Side-chain replacements in a minibinder against a flavin reductase like domain

The binder covers a surface of beta strands and adjoining loops on a flavin reductase like domain-containing protein from Alphaproteobacteria. This surface combines hydrophobic side chains, exposed backbone and several acidic groups, and the 68-residue binder meets it with two helices, the loop between them and its N-terminal segment.

Target sequence: MQISLYNTGENHYYIEESVLGGNFSEKDFKECLSHYSTGITVVSTSDSNGELYALTVNSFTSVSLKPPLVLFCLNKSSRSLGAFLESDSFAVTILDYSQHNIAKSFSSSNPDKWDGINYVLGATGSPIILPNLSFMECEKFTDYEAGDHYIIIGKVIHLDVAKADKKNPLIYFRGAYHHSPQPV

Starting binder sequence: MRRLYRYPIDDPRFQIYIQFQIQRYKDGDVSGRYAIESVLYYLMPNDEEGRAEVYRLFRREAGWSEDD

In silico complex, binder last:
């Protein structure tokens, strides 16, 4: 990266933001990120009143094996933010490709409609969507504020997983849902 | 230690979960023992009648056998 320095005559240097990596748009950033394919998960929780919240995210990842930690990132503008920050627990559901409409439903601003969704409340009270390929129940380990998001870290206390040969996951790549990955 | 939520055997939502695990076993996605243990994890502790009912459902609806 080339740094442009401006001398103001007071032995100060000014570095133009665009030269230091500020020379791209938000659209450029999102396009660059879209080339990194991700899975799709539904994260879910309940609040102190028993209200249920769920969001489809592509930011889920593993963090640690000992202890077993996972994370996802939650936009500060989300209507679910308060519930996820307040709650001591959450669940992560990995859906089959055929459930892409459920994943889409939880990714929009539409009011959550649990009436048409099969689920069970997990041991911590967070809803687990049924059916699924696998799920994890988490105790909240910690959270970190990071720019316009929170990083929410959970310790996995229970999980359930199907055999790999029945997997047909949702994959997110270049702003679209995909399925049926082929081994190399 | 965190207190974990558990179900009575006849809870309608828990019955949906039991059927989900039975179907996963029938589809070959999990072993019968794994599916049963996954169900029992959420059953009220010390509910021996509920436990017997879970095994009965797997035997009747999925043909599961202890020797499988």
């Amino acid at each position: 990266m080339q740094i442009s320095l401006y001398n103001t005559g007071e032995n100060h240097y000014y570095i133009e933001e665009s030269v230091l990596g500020g020379n791209f748009s938000e659209k450029d950033f999102k396009e660059c990120l879209s080339h990194y394919s991700t899975g799709i998960t539904v994260v879910s929780t309940s609040d102190s009143n028993g209200e249920l919240y769920a969001l489809t995210v592509n930011s889920f990842t593993s963090v640690s094996l000992k202890p077993p930690l996972v994370l996802f990132c939650l936009n500060k503008s989300s209507r679910s933010l308060g519930a996820f920050l307040e709650s001591d627990s959450f669940a992560v559901t990995i859906l089959d490709y055929s459930q892409h409409n459920i994943a889409k439903s939880f990714s929009s601003s539409n009011p959550d409609k649990w009436d048409g969704i099969n689920y069970v409340l997990g041991a911590t009270g967070s809803p687990i969507i049924l059916p699924n390929l696998s799920f994890m129940e988490c105790e909240k380990f910690t959270d970190y504020e990071a720019g316009d998001h929170y990083i929410i870290i959970g310790k996995v206390i229970h999980l359930d997983v199907a055999k790999a040969d029945k997997k047909n996951p949702l994959i997110y790549f270049r702003g679209a849902y995909h399925h049926s990955p082929q081994p190399v | 230690m965190r207190r974990l939520y558990r179900y009575p055997i006849d809870d309608p939502r828990f019955q949906i979960y039991i059927q989900f695990q039975i179907q996963r076993y029938k589809d070959g996605d999990v072993s019968g023992r794994y599916a049963i243990e996954s169900v029992l994890y959420y059953l009220m502790p010390n509910d021996e009648e509920g436990r017997a009912e879970v095994y009965r459902l797997f035997r009747r609806e999925a043909g599961w056998s202890e020797d499988d």

All structures and changes in binding described here are computed predictions, and none has been confirmed by measurement. Each mutant is made from and compared with the reference, meaning the best design so far, which is initially the starting binder.

1. R24V/Y42I gives a much lower predicted affinity. In the reference, binder Arg24 in helix 1 forms a salt bridge with target Asp160 and a hydrogen bond to the Val161 backbone. Binder Tyr42 in helix 2 lies against target Gly122, Ala123, Phe135 and His158 and hydrogen-bonds to Glu137. Valine and isoleucine can supply none of these polar bonds, but the mutant has no reliable modelled pose, and the two effects cannot be separated.

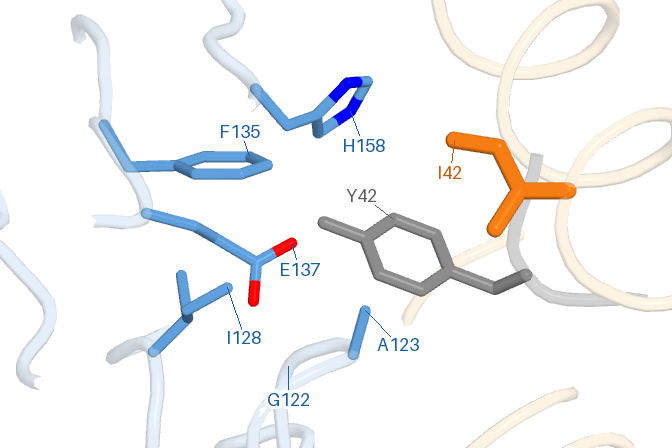
Y42I, laid onto the earlier pose, near target Phe135, Glu137 and His158, with the old side chain gray, the new one orange and target residues blue. Each close-up shows one of several predicted models, with close polar atoms joined by dashes; the description keeps to bonds found in a majority of the models.

2. R3L/R24D is predicted to be severely damaging, and its placement on the target is uncertain. Binder Arg3, in the N-terminal segment, only grazes target Ala123. The likelier cause is Asp24, which would put a negative charge beside target Asp160 where the reference offers a positive one.

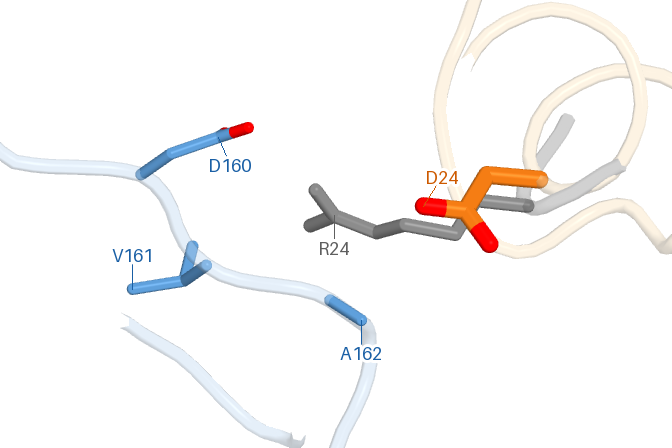
R24D beside target Asp160, Val161 and Ala162.

3. With F20I/Y34F, predicted affinity is far lower and no dependable pose emerges. Binder Phe20 in helix 1 covers target Leu130 and Pro131, while Tyr34 in helix 2 hydrogen-bonds to the target's Val161 backbone. Both replacements look conservative, yet one removes a flat ring and the other the bonding hydroxyl. Either could matter.

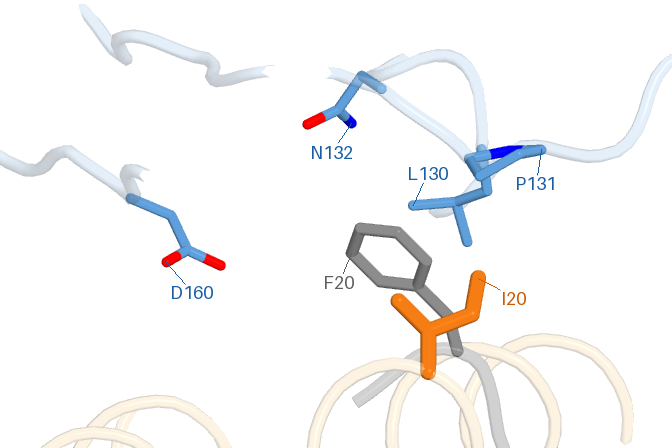
F20I near target Leu130, Pro131 and Asn132.

4. F20E/V54A is predicted to be very damaging, again leaving the binding mode unresolved. Binder Val54 in helix 3 has no lasting target contact, although shortening it could affect the fold. Glutamate probably suits position 20 poorly, since it replaces a ring with a charge against nonpolar target Leu130 and Pro131.

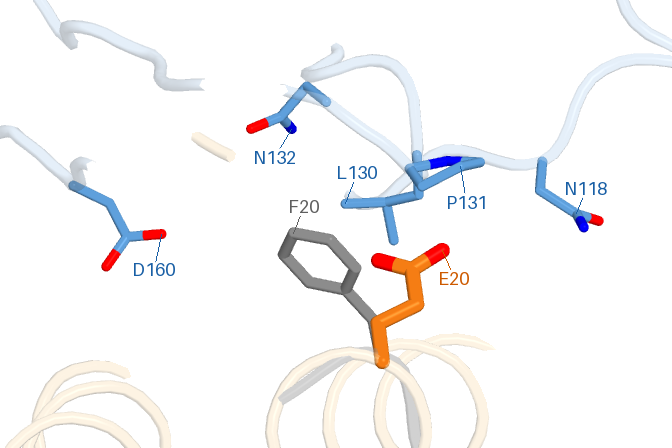
F20E, laid onto the earlier pose, near target Leu130, Pro131 and Asp160.

5. I16L/Q21K/R24Q has a higher predicted affinity and becomes the reference. All three replacements lie in helix 1. Binder Gln21 hydrogen-bonds to target Asp160, and Lys21 turns this into a salt bridge. Gln24 gives up the arginine's bonds and only brushes the target. Leu16 touches target Asn118 more lightly than isoleucine does, and binder Arg13 loses contact with target Val120. Asp160 thus keeps a positive partner, which may explain why Arg24 can be spared here, though no replacement is tested alone.

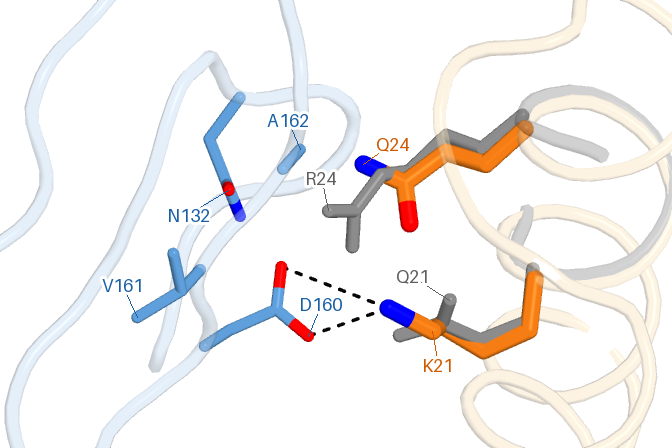
R24Q and Q21K around target Asn132, Asp160, Val161 and Ala162.

6. For F20W/D29Y, predicted affinity is much lower. Binder Trp20 keeps the phenylalanine's contacts with target Leu130, Pro131 and Asn132 and also reaches Phe135. In the loop between the helices, Tyr29 retains the backbone hydrogen bond to target Lys163 and leans against Lys166 and Lys167, but loses the salt bridge that Asp29 makes with Lys167. The added contact may not repay the lost charge pair, or tryptophan may be too bulky.

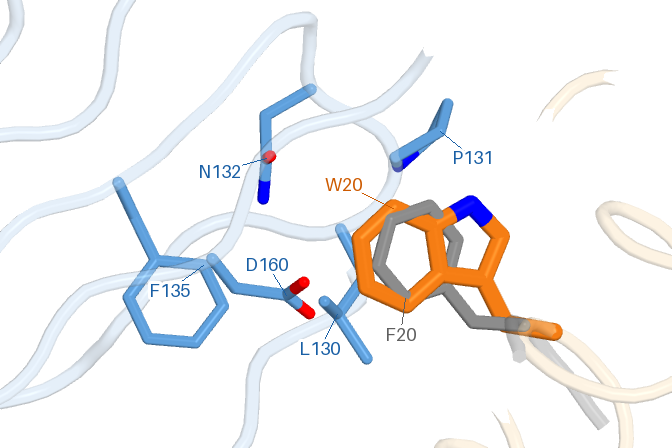
F20W near target Leu130, Pro131, Asn132 and Phe135.

7. L4E/R13V is predicted to be damaging. Binder Leu4 rests against target Ala123, which Glu4 hardly reaches. In helix 1, binder Arg13 lies along target Tyr119 and hydrogen-bonds to its backbone and side chain, whereas Val13 only meets target Val120. Losing the arginine's reach and hydrogen-bond donors is a plausible cause.

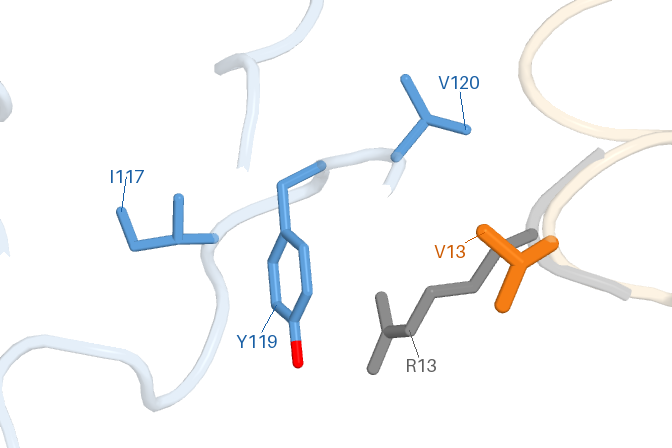
R13V near target Ile117, Tyr119 and Val120.

8. Predicted affinity is lower for D29Q/Y41S. Binder Gln29 preserves the backbone bond to target Lys163 and still touches Lys167, but cannot form a salt bridge. Ser41 in helix 2 loses the tyrosine's contact with target His158. Elsewhere, binder Tyr34 gains a hydrogen bond to target Asp160 and binder Leu4 leaves Ala123. The lost charge and the lost ring may both contribute.

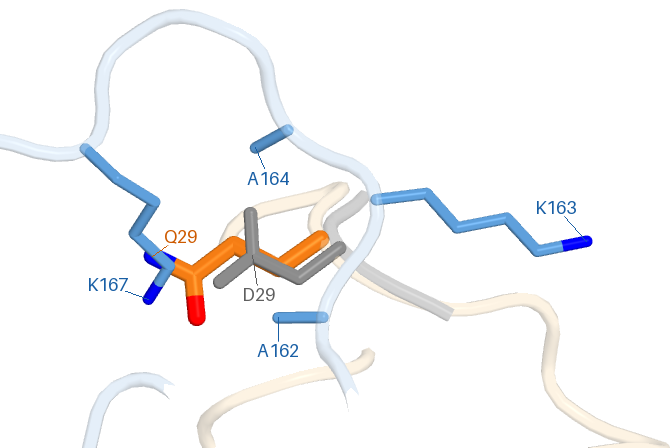
D29Q beside target Lys163 and Lys167.

9. R2E/Y42S is predicted to be strongly damaging. Binder Arg2 forms a salt bridge with target Glu139, while Glu2 brings a like charge and makes no stable contact. Ser42 abandons the tyrosine's whole site, including the hydrogen bond to target Glu137, presumably because it is too short. New contacts from binder Gln24, Tyr34 and Tyr41 do not make up the difference.

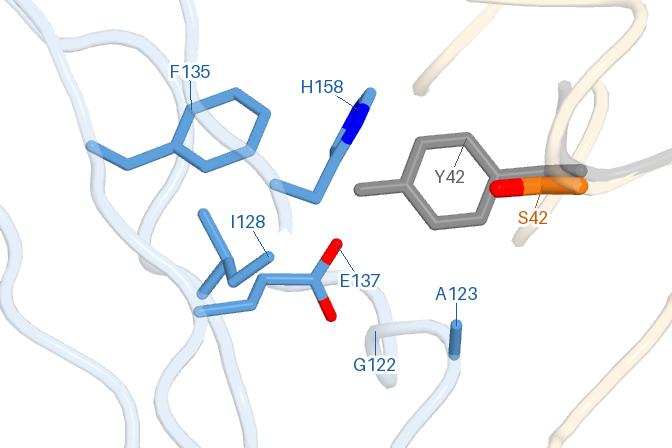
Y42S near target Gly122, Ala123, Glu137 and His158.

10. R2L/L4E is predicted to be advantageous and becomes the reference. Binder Leu2 gives up the salt bridge and instead lies against target Asp88, Ser89 and Glu139, so a positive charge appears unnecessary here. Glu4 again has only a faint contact with target Ala123. Its presence in this mutant suggests that R13V causes the loss in mutant 7.

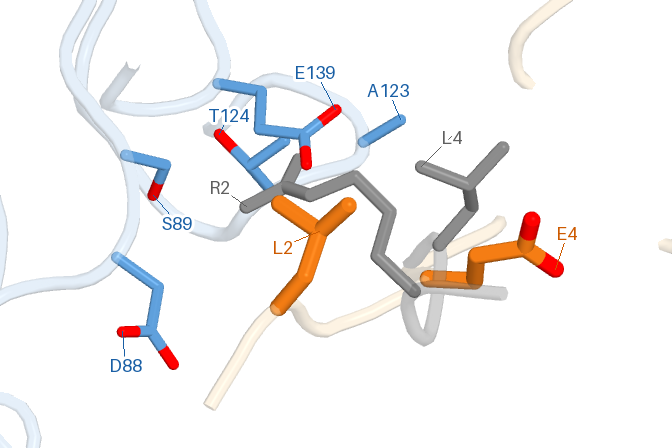
R2L and L4E, with the old binder laid onto the new pose, near target Asp88, Ser89, Ala123 and Glu139.

11. R6K/Y41R leaves predicted affinity lower. Binder Lys6 loses the arginine's marginal contact with target Ala123. Arg41 stays against target His158 and adds a hydrogen bond to it, but neighbouring binder Tyr42 loses contact with target Phe135. As with Ser41, the result hints that a ring serves this position better, even when the alternative makes an extra bond.

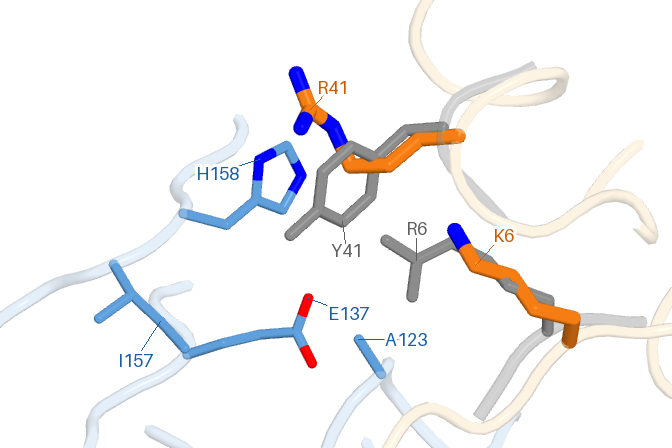
Y41R and R6K near target Ala123, Glu137 and His158.

12. With Y7H/P8S, predicted affinity is higher, and this mutant becomes the reference. Just before helix 1, binder His7 keeps the tyrosine's contact with target Val120 and its hydrogen bond to the Leu121 backbone, and now also nestles against Leu121. Neither residue at position 8 engages the target. Binder Arg13 moves its backbone-directed bonding from target Tyr119 to Trp114 and Ile117, and Leu16 settles against target Asn118. The smaller ring or the removal of proline may permit this adjustment.

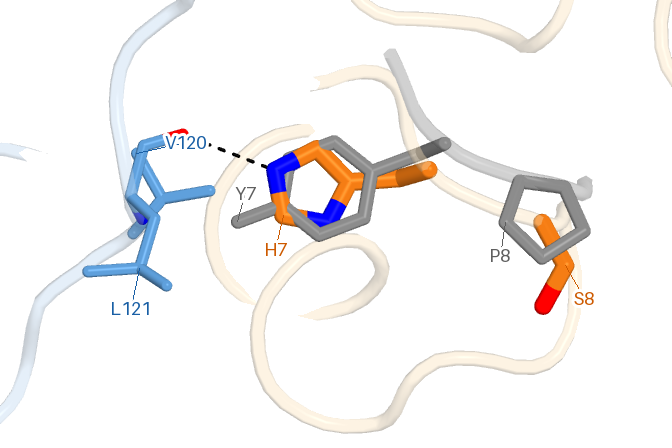
Y7H and P8S near target Val120 and Leu121.

13. R3H/D29G is predicted to be highly damaging, with no trustworthy pose. Binder Arg3 only skims target Asp47, Ala123 and Thr124. Gly29 cannot pair with target Lys167 and may also loosen the loop that bonds to Lys163, making it the likelier cause.

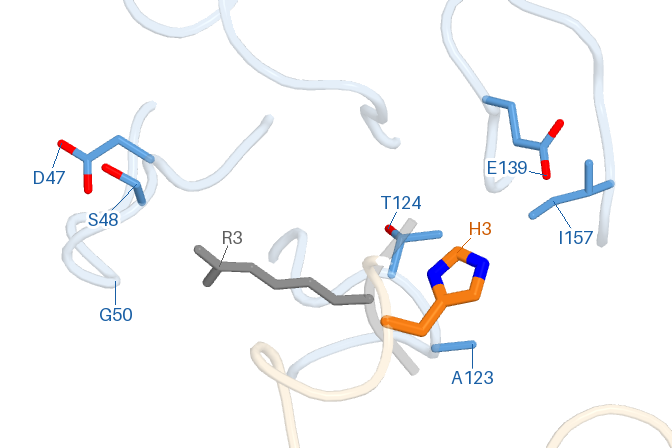
R3H near target Asp47, Ala123 and Thr124.

14. V39T/R56D is predicted to be tolerated, with essentially no change, and is not carried forward. Binder positions 39 in helix 2 and 56 in helix 3 make no sustained target contact before or after, which probably explains why even a charge reversal has so little effect.

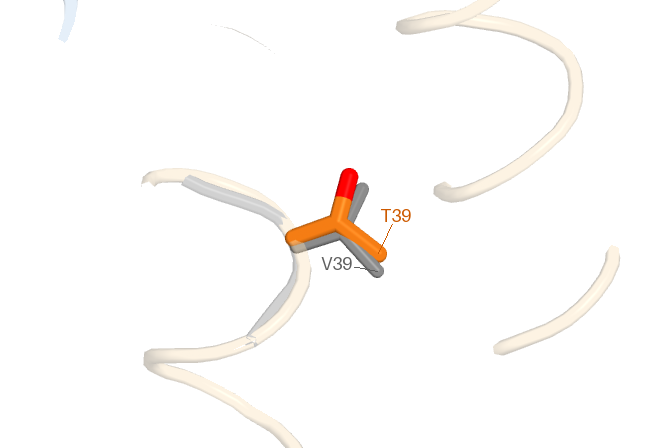
V39T, with no target residue close enough to be drawn.

15. Predicted affinity is far lower for L16D/Q24N/Y42G, whose pose cannot be modelled reliably. Binder Asp16 replaces the leucine touching target Asn118 with a charge, and Asn24 shortens a side chain that has little contact. Gly42 removes the ring spanning target Gly122, Ala123, Phe135, Glu137 and His158, probably the greatest loss of the three.

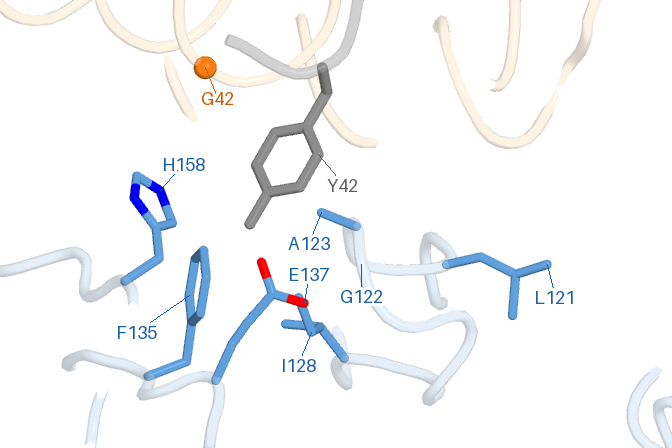
Y42G, laid onto the earlier pose, near target Gly122, Ala123, Phe135, Glu137 and His158.

16. Y17G/Y41S is predicted to be severely damaging and yields no credible pose. In the reference, binder Tyr17 in helix 1 covers target Val120, Leu130 and Phe135. Glycine would leave this hydrophobic patch bare and could destabilize the helix. Y41S also occurs in the less damaged mutant 8, suggesting that losing Tyr17 adds substantially to the cost.

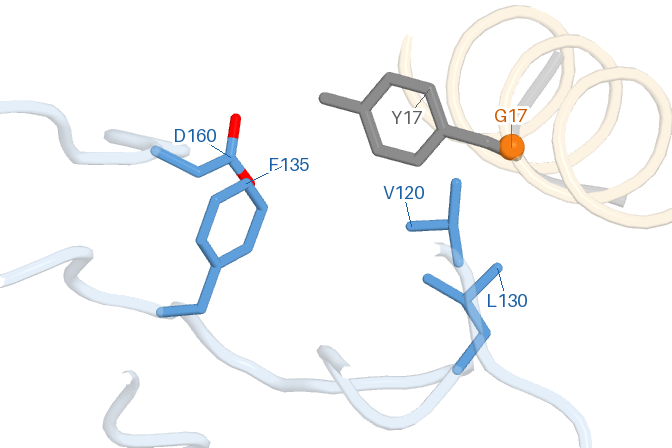
Y17G near target Val120, Leu130 and Phe135.

The best design overall is mutant 12, which carries R2L/L4E/Y7H/P8S/I16L/Q21K/R24Q relative to the start. Its predicted affinity is much higher than the starting binder's, and its interface is modelled with confidence.

Final binder sequence: MLREYRHSIDDPRFQLYIQFKIQQYKDGDVSGRYAIESVLYYLMPNDEEGRAEVYRLFRREAGWSEDD

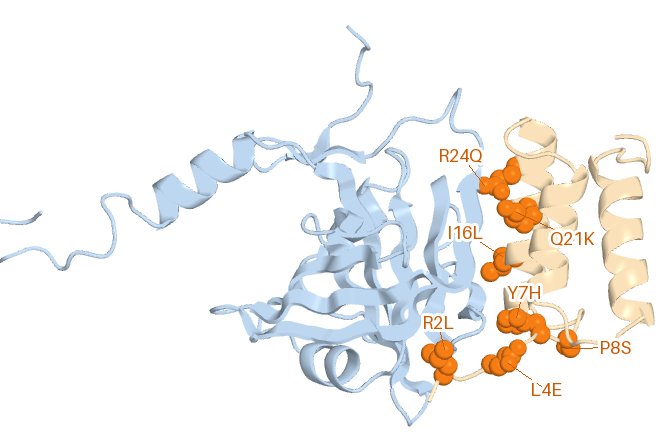
The whole final complex, with the target pale blue, the binder pale orange and side chains that differ from the start as orange spheres.

The predictions favor an aromatic centre on the binder: Tyr17 and Phe20 over the target's Val120, Leu130, Pro131 and Phe135 patch, Tyr42 reaching Glu137, and Tyr41 against His158. Around it, they favor complementary charges, with binder Lys21 facing target Asp160 and binder Asp29, joined by Asp27, facing target Lys167. The target's exposed backbone takes hydrogen bonds from the binder's Tyr5 and Asp29 main chain and from the His7, Arg13 and Tyr34 side chains. Leucine suits binder position 2, and glutamine is acceptable at 24 when Lys21 is present.

The predictions argue against shrinking the central aromatics, shortening Arg13, removing the charge at 29, or placing acids at binder positions 2, 20 and 24. Extra contact, as with Trp20 or Arg41, is no guarantee of a predicted gain. Because every mutant combines replacements, these preferences are inferences, best supported at positions 20, 29, 41 and 42, where different replacements repeatedly accompany lower predicted affinity.